# Side chains at the interface of a minibinder and a phycobilisome protein

The target is a phycobilisome protein from Cyanobacteriota.

Target sequence: MTEPIPPITLPPSENPQLEGQWLQQRLLRWLDTEFIPEAVNQMIAQRAAQIFMRQRMEGENDLGSLVIAIVTEMQSFDFSKSFYGEFAIANAVSDLLLESLGIDRCCGQ

Starting minibinder sequence: NGETEEERKRRVKILNLAILFQTNRINTVKEQTKKAEEFLAAGDGPEEGKEKSRKFLAEAEDRIADYERQIAEYEAQKN

A model of the two together, with the target as the first chain:
Amino acid sequence: MTEPIPPITLPPSENPQLEGQWLQQRLLRWLDTEFIPEAVNQMIAQRAAQIFMRQRMEGENDLGSLVIAIVTEMQSFDFSKSFYGEFAIANAVSDLLLESLGIDRCCGQ
Amino acid sequence: NGETEEERKRRVKILNLAILFQTNRINTVKEQTKKAEEFLAAGDGPEEGKEKSRKFLAEAEDRIADYERQIAEYEAQKN
Repeated sequence: MTEPIPPITLPPSENPQLEGQWLQQRLLRWLDTEFIPEAVNQMIAQRAAQIFMRQRMEGENDLGSLVIAIVTEMQSFDFSKSFYGEFAIANAVSDLLLESLGIDRCCGQ
Repeated sequence: NGETEEERKRRVKILNLAILFQTNRINTVKEQTKKAEEFLAAGDGPEEGKEKSRKFLAEAEDRIADYERQIAEYEAQKN
């Protein structure tokens, strides 16, 4: 069974632009491999990374708050050509961040 | 007697975060069910996508039920 996510605060970002580039690349790879490559995937990854980077630049380090920001701000993104939606993207970002911190979660969702 | 106000606030915050994540997973499954059905109905997509869509649909109901059960357990723990 999946355990609750603990309240995680990310370490302060030393370089939010590099973090954003990392997230964009990792999320694009995830999008292209979890289903199939879709033309929209590049723009999804870019938008999510931009939201994340902005939040980090503004000092938001709480994982739950970052997830909420992605869900909220990507509600306006046009997912009509995508297998995904804002909830899936926020969950994927959360999983990638936890993986980068070495936190093992059951992610078979 | 057991739990301070600050301990209760932290416990409830942990449970609310867990509920948020499981709720997001339910919403993901519901949306992807619609997308998987649309992908198969269109019929012109790659076979890899069709196979993944069929597998997803086969598992979707059980995944939602499991997430709903977990949310109910977390809600009960807030009391």

All structures and outcomes described here are computed predictions, and none has been tested by experiment.

## The middle of the binder's first helix

The first candidate puts lysine in place of the binder's Arg25, which sits near a like charge, the target's Arg105. The ranking is essentially unchanged, and the starting design remains the parent sequence, the best so far and the basis for the next candidate. Lys25 only grazes the target's Asn91 and Gly108. Both side chains are positive, which may be why the exchange matters little.

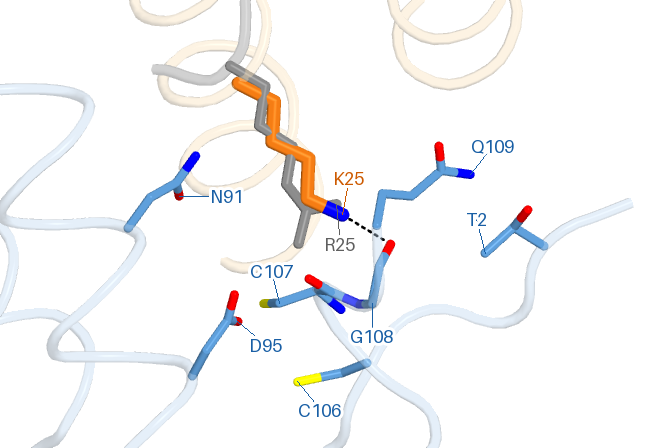
Lysine (orange) in place of the binder's Arg25 (gray), with target residues including Asn91, Asp95 and Gly108 in blue. The close-ups each come from a single predicted structure, whose polar contacts are dashed; the discussion ignores those that don't recur across predictions.

Next comes tyrosine in place of the binder's Glu31, whose negative charge lies close to the target's Glu86. This substitution is predicted to boost binding and enters the parent sequence. Tyr31 lies against the target's Phe83, Tyr84 and Gly85 and hydrogen bonds to the backbone of Phe79 and Ser82 in the same loop. The binder's Lys35 shifts a backbone hydrogen bond from target Phe79 to Ser80. Relief of charge repulsion is a likely reason for the gain, perhaps helped by the new contacts.

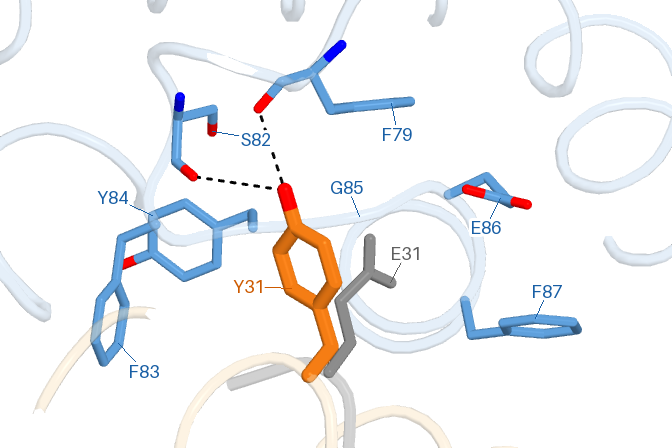
Tyrosine in place of the binder's Glu31, beside target Phe79 and Ser82 through Phe87.

One position along, methionine goes in place of the binder's Gln32, which rests on the target's Phe83. The candidate ranks far worse, so glutamine stays. Met32 touches target Phe83 and Tyr84, and polar contacts appear elsewhere with target Asn91 and Asp95, while the binder's Tyr31 loses its bond to Ser82 of the target. These contacts do not explain so large a drop.

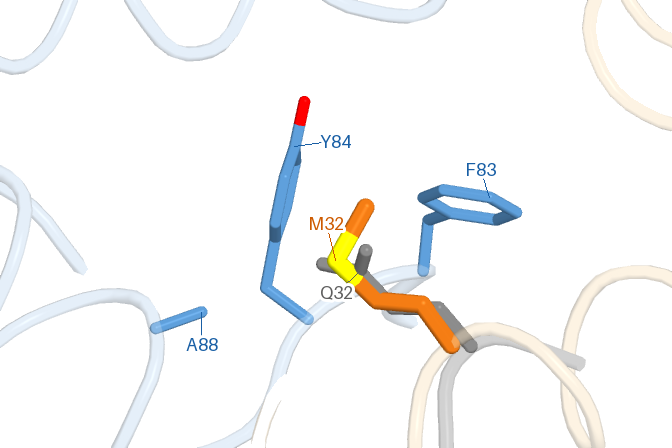
Methionine in place of the binder's Gln32, with target Phe83, Tyr84 and Ala88.

Two binder substitutions now come together: leucine in place of Thr28 and, on the second helix, tyrosine in place of Glu73. Thr28 sits against the target's Ala88 and hydrogen bonds to its backbone, while Glu73 touches the target's Met1. The pair comes out far behind in the prediction and is dropped. The binder cannot be placed reliably on the target, so there are no new contacts to interpret, and this candidate alone cannot show which substitution is responsible.

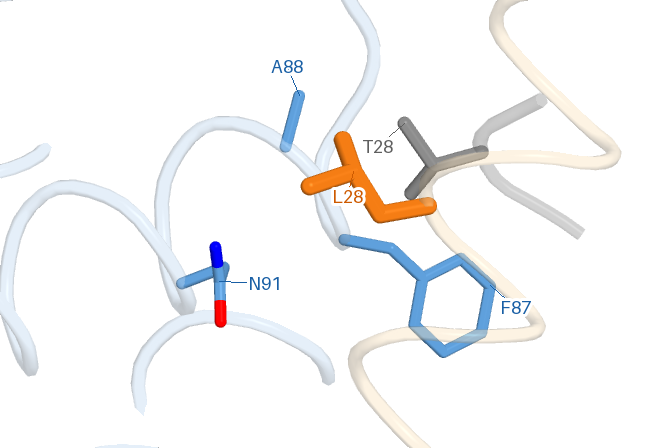
Leucine in place of the binder's Thr28, with target Phe87, Ala88 and Asn91.

## The flank of the second helix and the face of the first

Tyrosine in place of the binder's Glu73, the residue beside target Met1, is then tried alone. It ranks level with the parent sequence and is not kept. Tyr73 still touches Met1. By inference, the large loss in the paired candidate comes mainly from Leu28: leucine is bulkier than threonine and has no hydroxyl to offer the target's backbone.

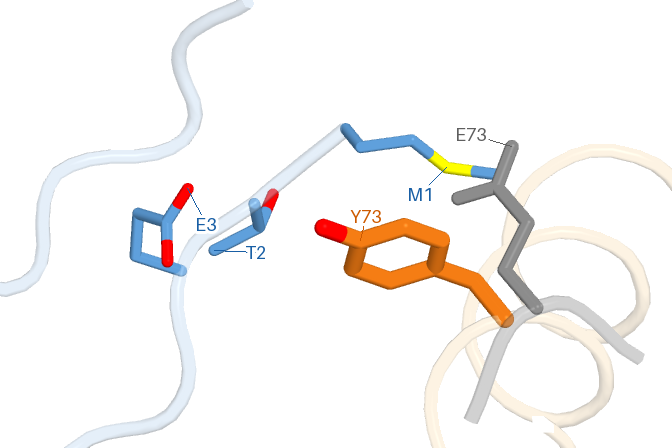
Tyrosine in place of the binder's Glu73, near target Met1, Thr2 and Glu3.

Another candidate has methionine in place of the binder's Arg25, the positive residue near target Arg105. Predicted binding hardly moves, and arginine is retained. Met25 settles against the target's Phe87 and Asn91. Since lysine and uncharged methionine both do about as well as arginine, the like charges here probably cost little.

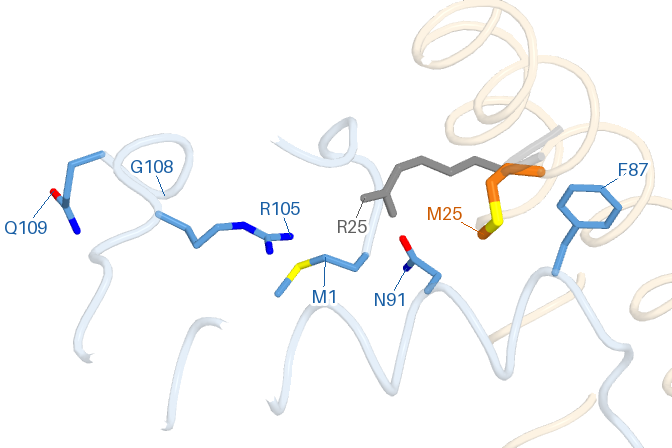
Methionine in place of the binder's Arg25, with target Phe87, Asn91 and Arg105.

The binder's Phe21 makes hydrophobic contact with the target's Ile5 and Val67. With aspartate in place of Phe21, the candidate ranks about the same, and the parent sequence stands. Asp21 forms a salt bridge with target Arg105, while the binder's Asn27 and Tyr31 lose some contacts. The charge pair may make up for the lost packing, or the aromatic ring may contribute little to begin with.

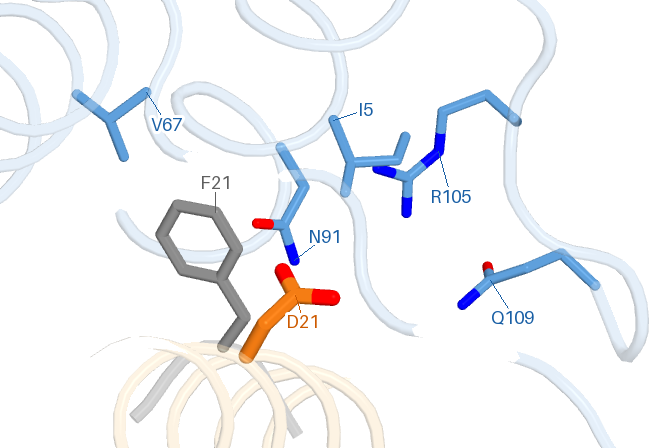
Aspartate in place of the binder's Phe21, with target Ile5, Val67 and Arg105.

Arginine in place of the binder's Lys35 changes a residue that hydrogen bonds to the backbone of target Ser80 and leans on target Phe83. The substitution is predicted to diminish binding and is set aside. Arg35 keeps the Phe83 contact but lacks the hydrogen bond. Charge alone seems insufficient: lysine's compact amino group may fit against this loop's backbone better than arginine's broad, flat guanidinium.

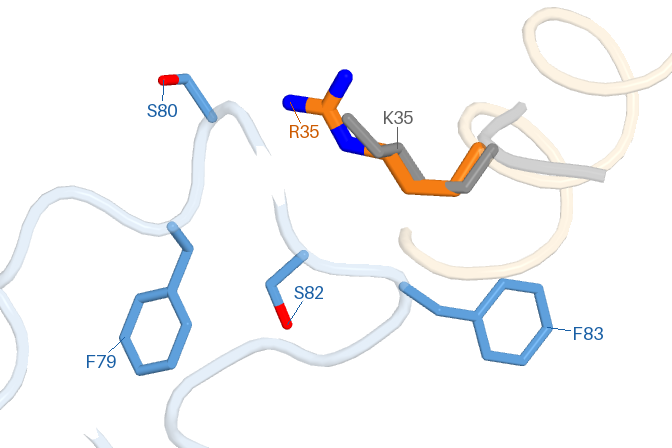
Arginine in place of the binder's Lys35, beside target Phe79, Ser80, Ser82 and Phe83.

On the binder's second helix, asparagine goes in place of Tyr67, which only brushes the target's Gln109. The result is a near tie, and tyrosine remains. Asn67 has no lasting contact with the target, and the ring it replaces probably adds little to the interface.

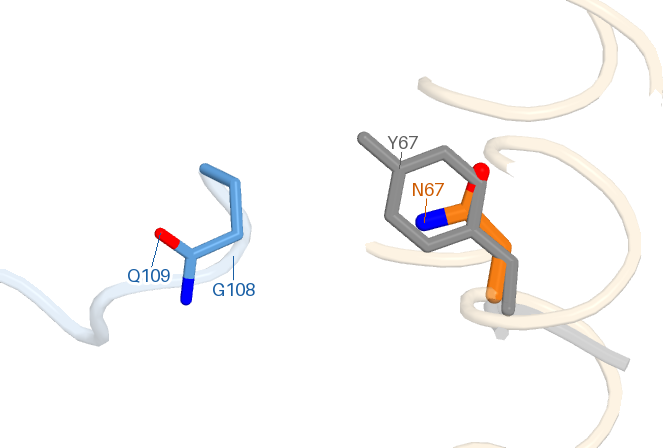
Asparagine in place of the binder's Tyr67, with target Gly108 and Gln109.

The next candidate carries leucine in place of the binder's Phe21, the ring that meets target Ile5 and Val67. It is predicted to bind far more tightly and becomes the parent sequence. Leu21 keeps the Val67 contact, and its backbone hydrogen bonds to the target's Asn91. The binder's Ile14 now reaches target Ile5, while its Ala18 leaves target Pro4. A smaller hydrophobic side chain may let the helix seat more closely. Aspartate is also smaller but gives up the nonpolar contact, which could explain why it brings no such gain.

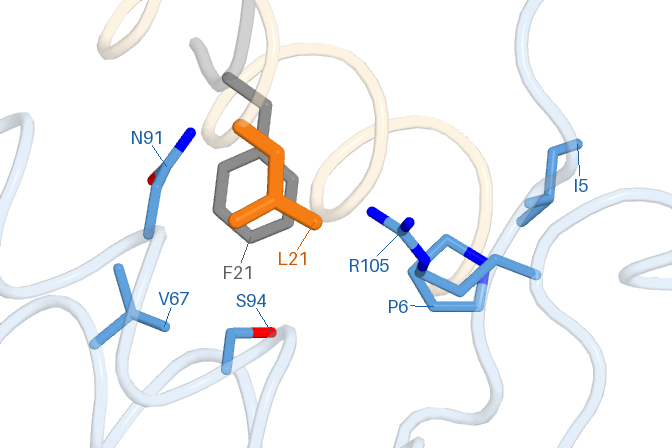
Leucine in place of the binder's Phe21, with target Ile5, Val67 and Asn91.

## The target's N-terminal segment and its Phe83 loop

Glutamine in place of the binder's Arg10 is combined with glycine in place of its Leu17. Arg10 has no consistent partner on the target, and Leu17 lies against target Ile8 and Leu63. This candidate is far inferior by the score, and neither substitution is kept. Gln10 skims target Pro7, Gly17 makes no stable contact, and the salt bridge between binder Lys13 and target Asp62 disappears. Losing leucine's packing is a plausible cause, especially as glycine also tends to weaken helices, but the two substitutions are not tested separately.

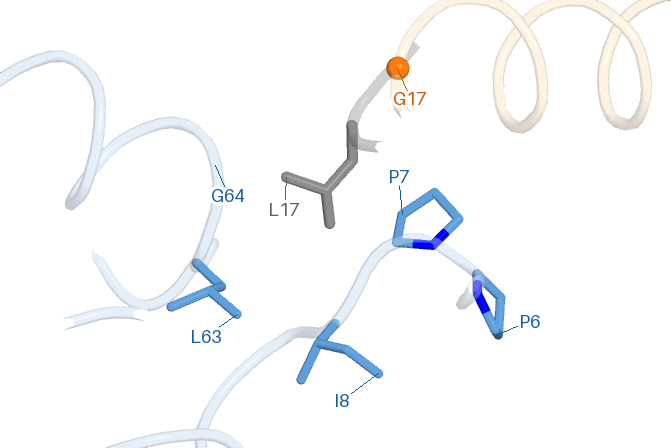
Glycine in place of the binder's Leu17, with target Ile8, Leu63 and Gly64.

Glutamine in place of the binder's Tyr74 alters a residue that, in this parent sequence, has only a glancing contact with target Pro4. The prediction shows no real difference, so tyrosine stays. Gln74 is just as loosely associated with target Cys107, which the binder's Ala18 now touches. Trading one marginal contact for another seems to count for little.

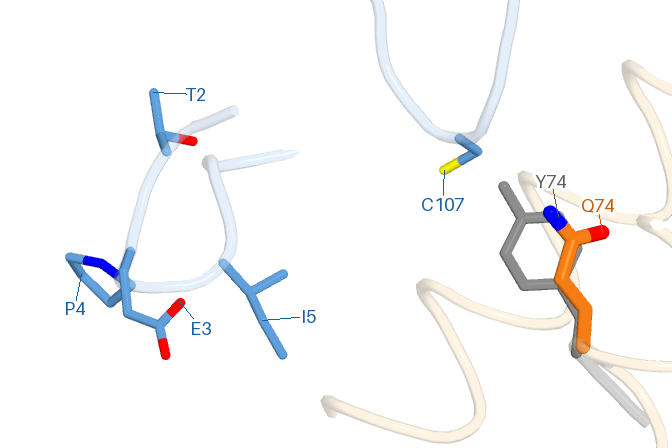
Glutamine in place of the binder's Tyr74, near target Pro4, Ile5 and Cys107.

With methionine in place of the binder's Leu17, the side chain facing target Ile8 and Leu63 becomes longer and unbranched. The candidate ranks worse and is not carried forward. Met17 holds on to Leu63 and reaches target Gly64, but loses Ile8. Leucine's shape may be what bridges the target's N-terminal segment and the helix bearing Leu63, something neither methionine nor glycine does.

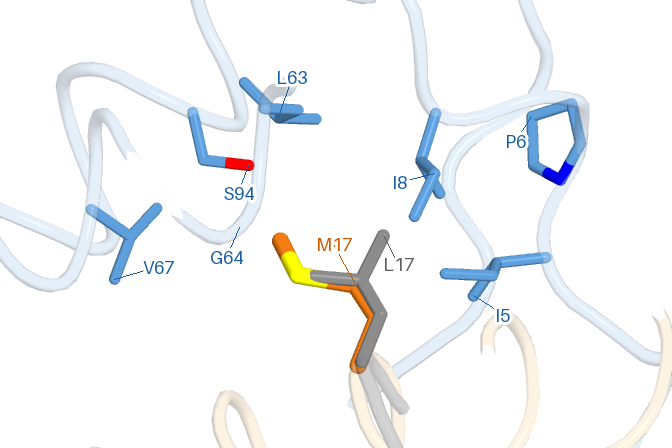
Methionine in place of the binder's Leu17, with target Ile8, Leu63 and Gly64.

A further pair of binder substitutions puts methionine in place of Ile14 and leucine in place of Tyr31. Ile14 contacts target Ile5 and Ile8, while Tyr31 covers target Phe83 through Gly85 and bonds to that loop's backbone. The pair comes out about even, leaving the parent sequence as it is. Met14 adds a contact with target Pro6. Leu31 hardly reaches the loop, and the binder's Lys35 takes over the backbone bonds to target Phe79 and Ser82. Unless the two substitutions offset each other, tyrosine's earlier advantage probably owes more to removing glutamate than to adding a ring.

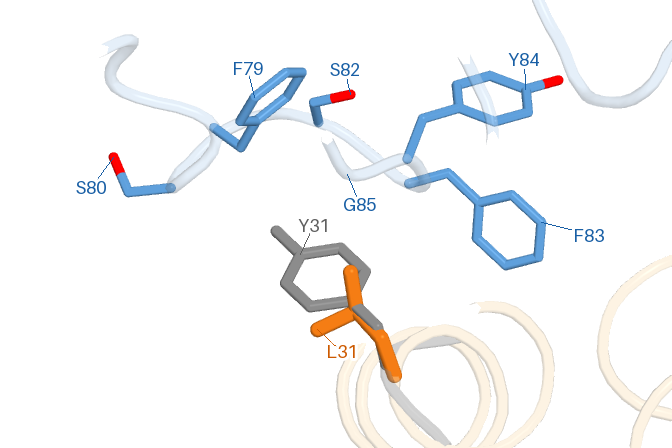
Leucine in place of the binder's Tyr31, beside target Phe79, Ser82, Tyr84 and Gly85.

Valine in place of the binder's Ile14 shortens the side chain that meets target Ile5 and Ile8. Predicted binding is much the same, and isoleucine is retained. Val14 reaches both residues too, so the extra carbon of isoleucine appears dispensable.

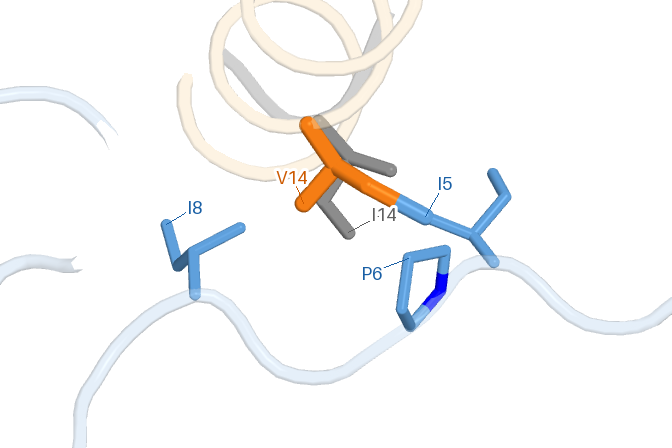
Valine in place of the binder's Ile14, with target Ile5, Pro6 and Ile8.

Glycine in place of the binder's Ile14 is then paired with glutamine in place of its Tyr31, again changing the residues that face target Ile5 and Ile8 and the target's Phe83 loop. This candidate comes out ahead in the prediction, and both substitutions join the parent sequence. Gln31 hydrogen bonds to target Glu86 and rests on target Phe87. Gly14 has only faint contact with the target, but the binder's Lys13, Leu20 and Gln22 gain contacts with target Pro7, Gly64 and Gly108, respectively. A neutral amide can donate a hydrogen bond to the carboxylate that glutamate would repel, and glycine may allow a closer approach. Neither substitution can be credited alone.

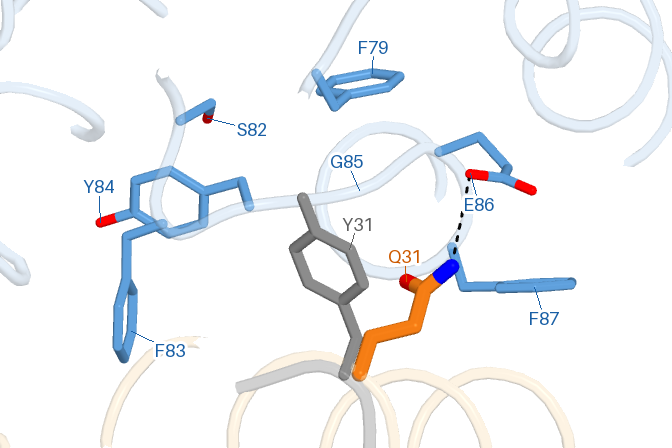
Glutamine in place of the binder's Tyr31, with target Phe83, Glu86 and Phe87.

Tryptophan in place of the binder's Tyr74 enlarges a ring that now lies on target Thr2. The candidate ranks alongside the parent sequence and is not adopted. Trp74 meets target Ile5 and Cys107, while the binder's Gln22 loses its hydrogen bond to the backbone of target Gly108. The gain and the loss may cancel, or this position may simply carry little weight.

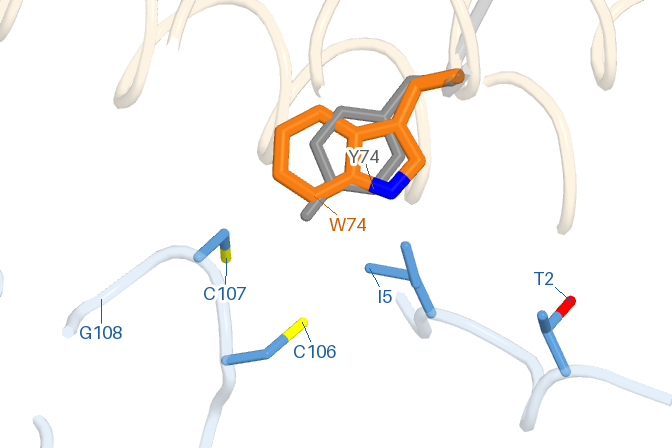
Tryptophan in place of the binder's Tyr74, near target Thr2, Ile5 and Cys107.

## The interface as a whole

The best design has glycine in place of Ile14, leucine in place of Phe21 and glutamine in place of Glu31. It ranks far better than the starting design, and its interface is predicted with confidence.

Final minibinder sequence: NGETEEERKRRVKGLNLAILLQTNRINTVKQQTKKAEEFLAAGDGPEEGKEKSRKFLAEAEDRIADYERQIAEYEAQKN

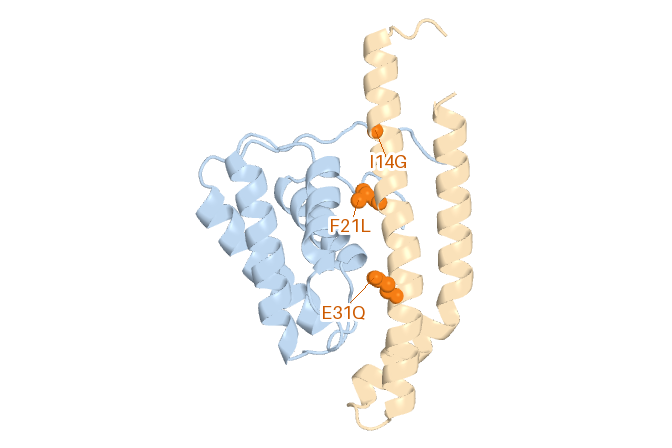
The final complex, with the target in pale blue, the binder in pale orange and the side chains that differ from the start as orange spheres.

The predictions favor a binder whose first helix carries most of the interface, beginning with medium-sized hydrophobic side chains. Leucine is the preferred residue of those tried at binder positions 17 and 21, and the binder's Leu20 covers target Gly64, Val67 and Ile68.

Farther along, they favor polar side chains suited to the target's Phe83 loop and the helix that follows it. The binder's Thr28 bonds to the backbone of target Ala88, its Gln32 lies on target Phe83, and its Lys35 bonds to the loop's backbone. Binder position 31 does best with an uncharged residue near target Glu86. Beyond these, the binder's Phe39, Pro46, Glu48 and Lys52 meet the target's Phe35 and Ile36, although no candidate tests their importance.

In the binder, the predictions argue against glutamate at 31, methionine at 17 or 32 and arginine at 35, and probably against leucine at 28 and glycine at 17. Positions 14, 25, 67, 73 and 74 tolerate the substitutions tried and appear to offer the most freedom.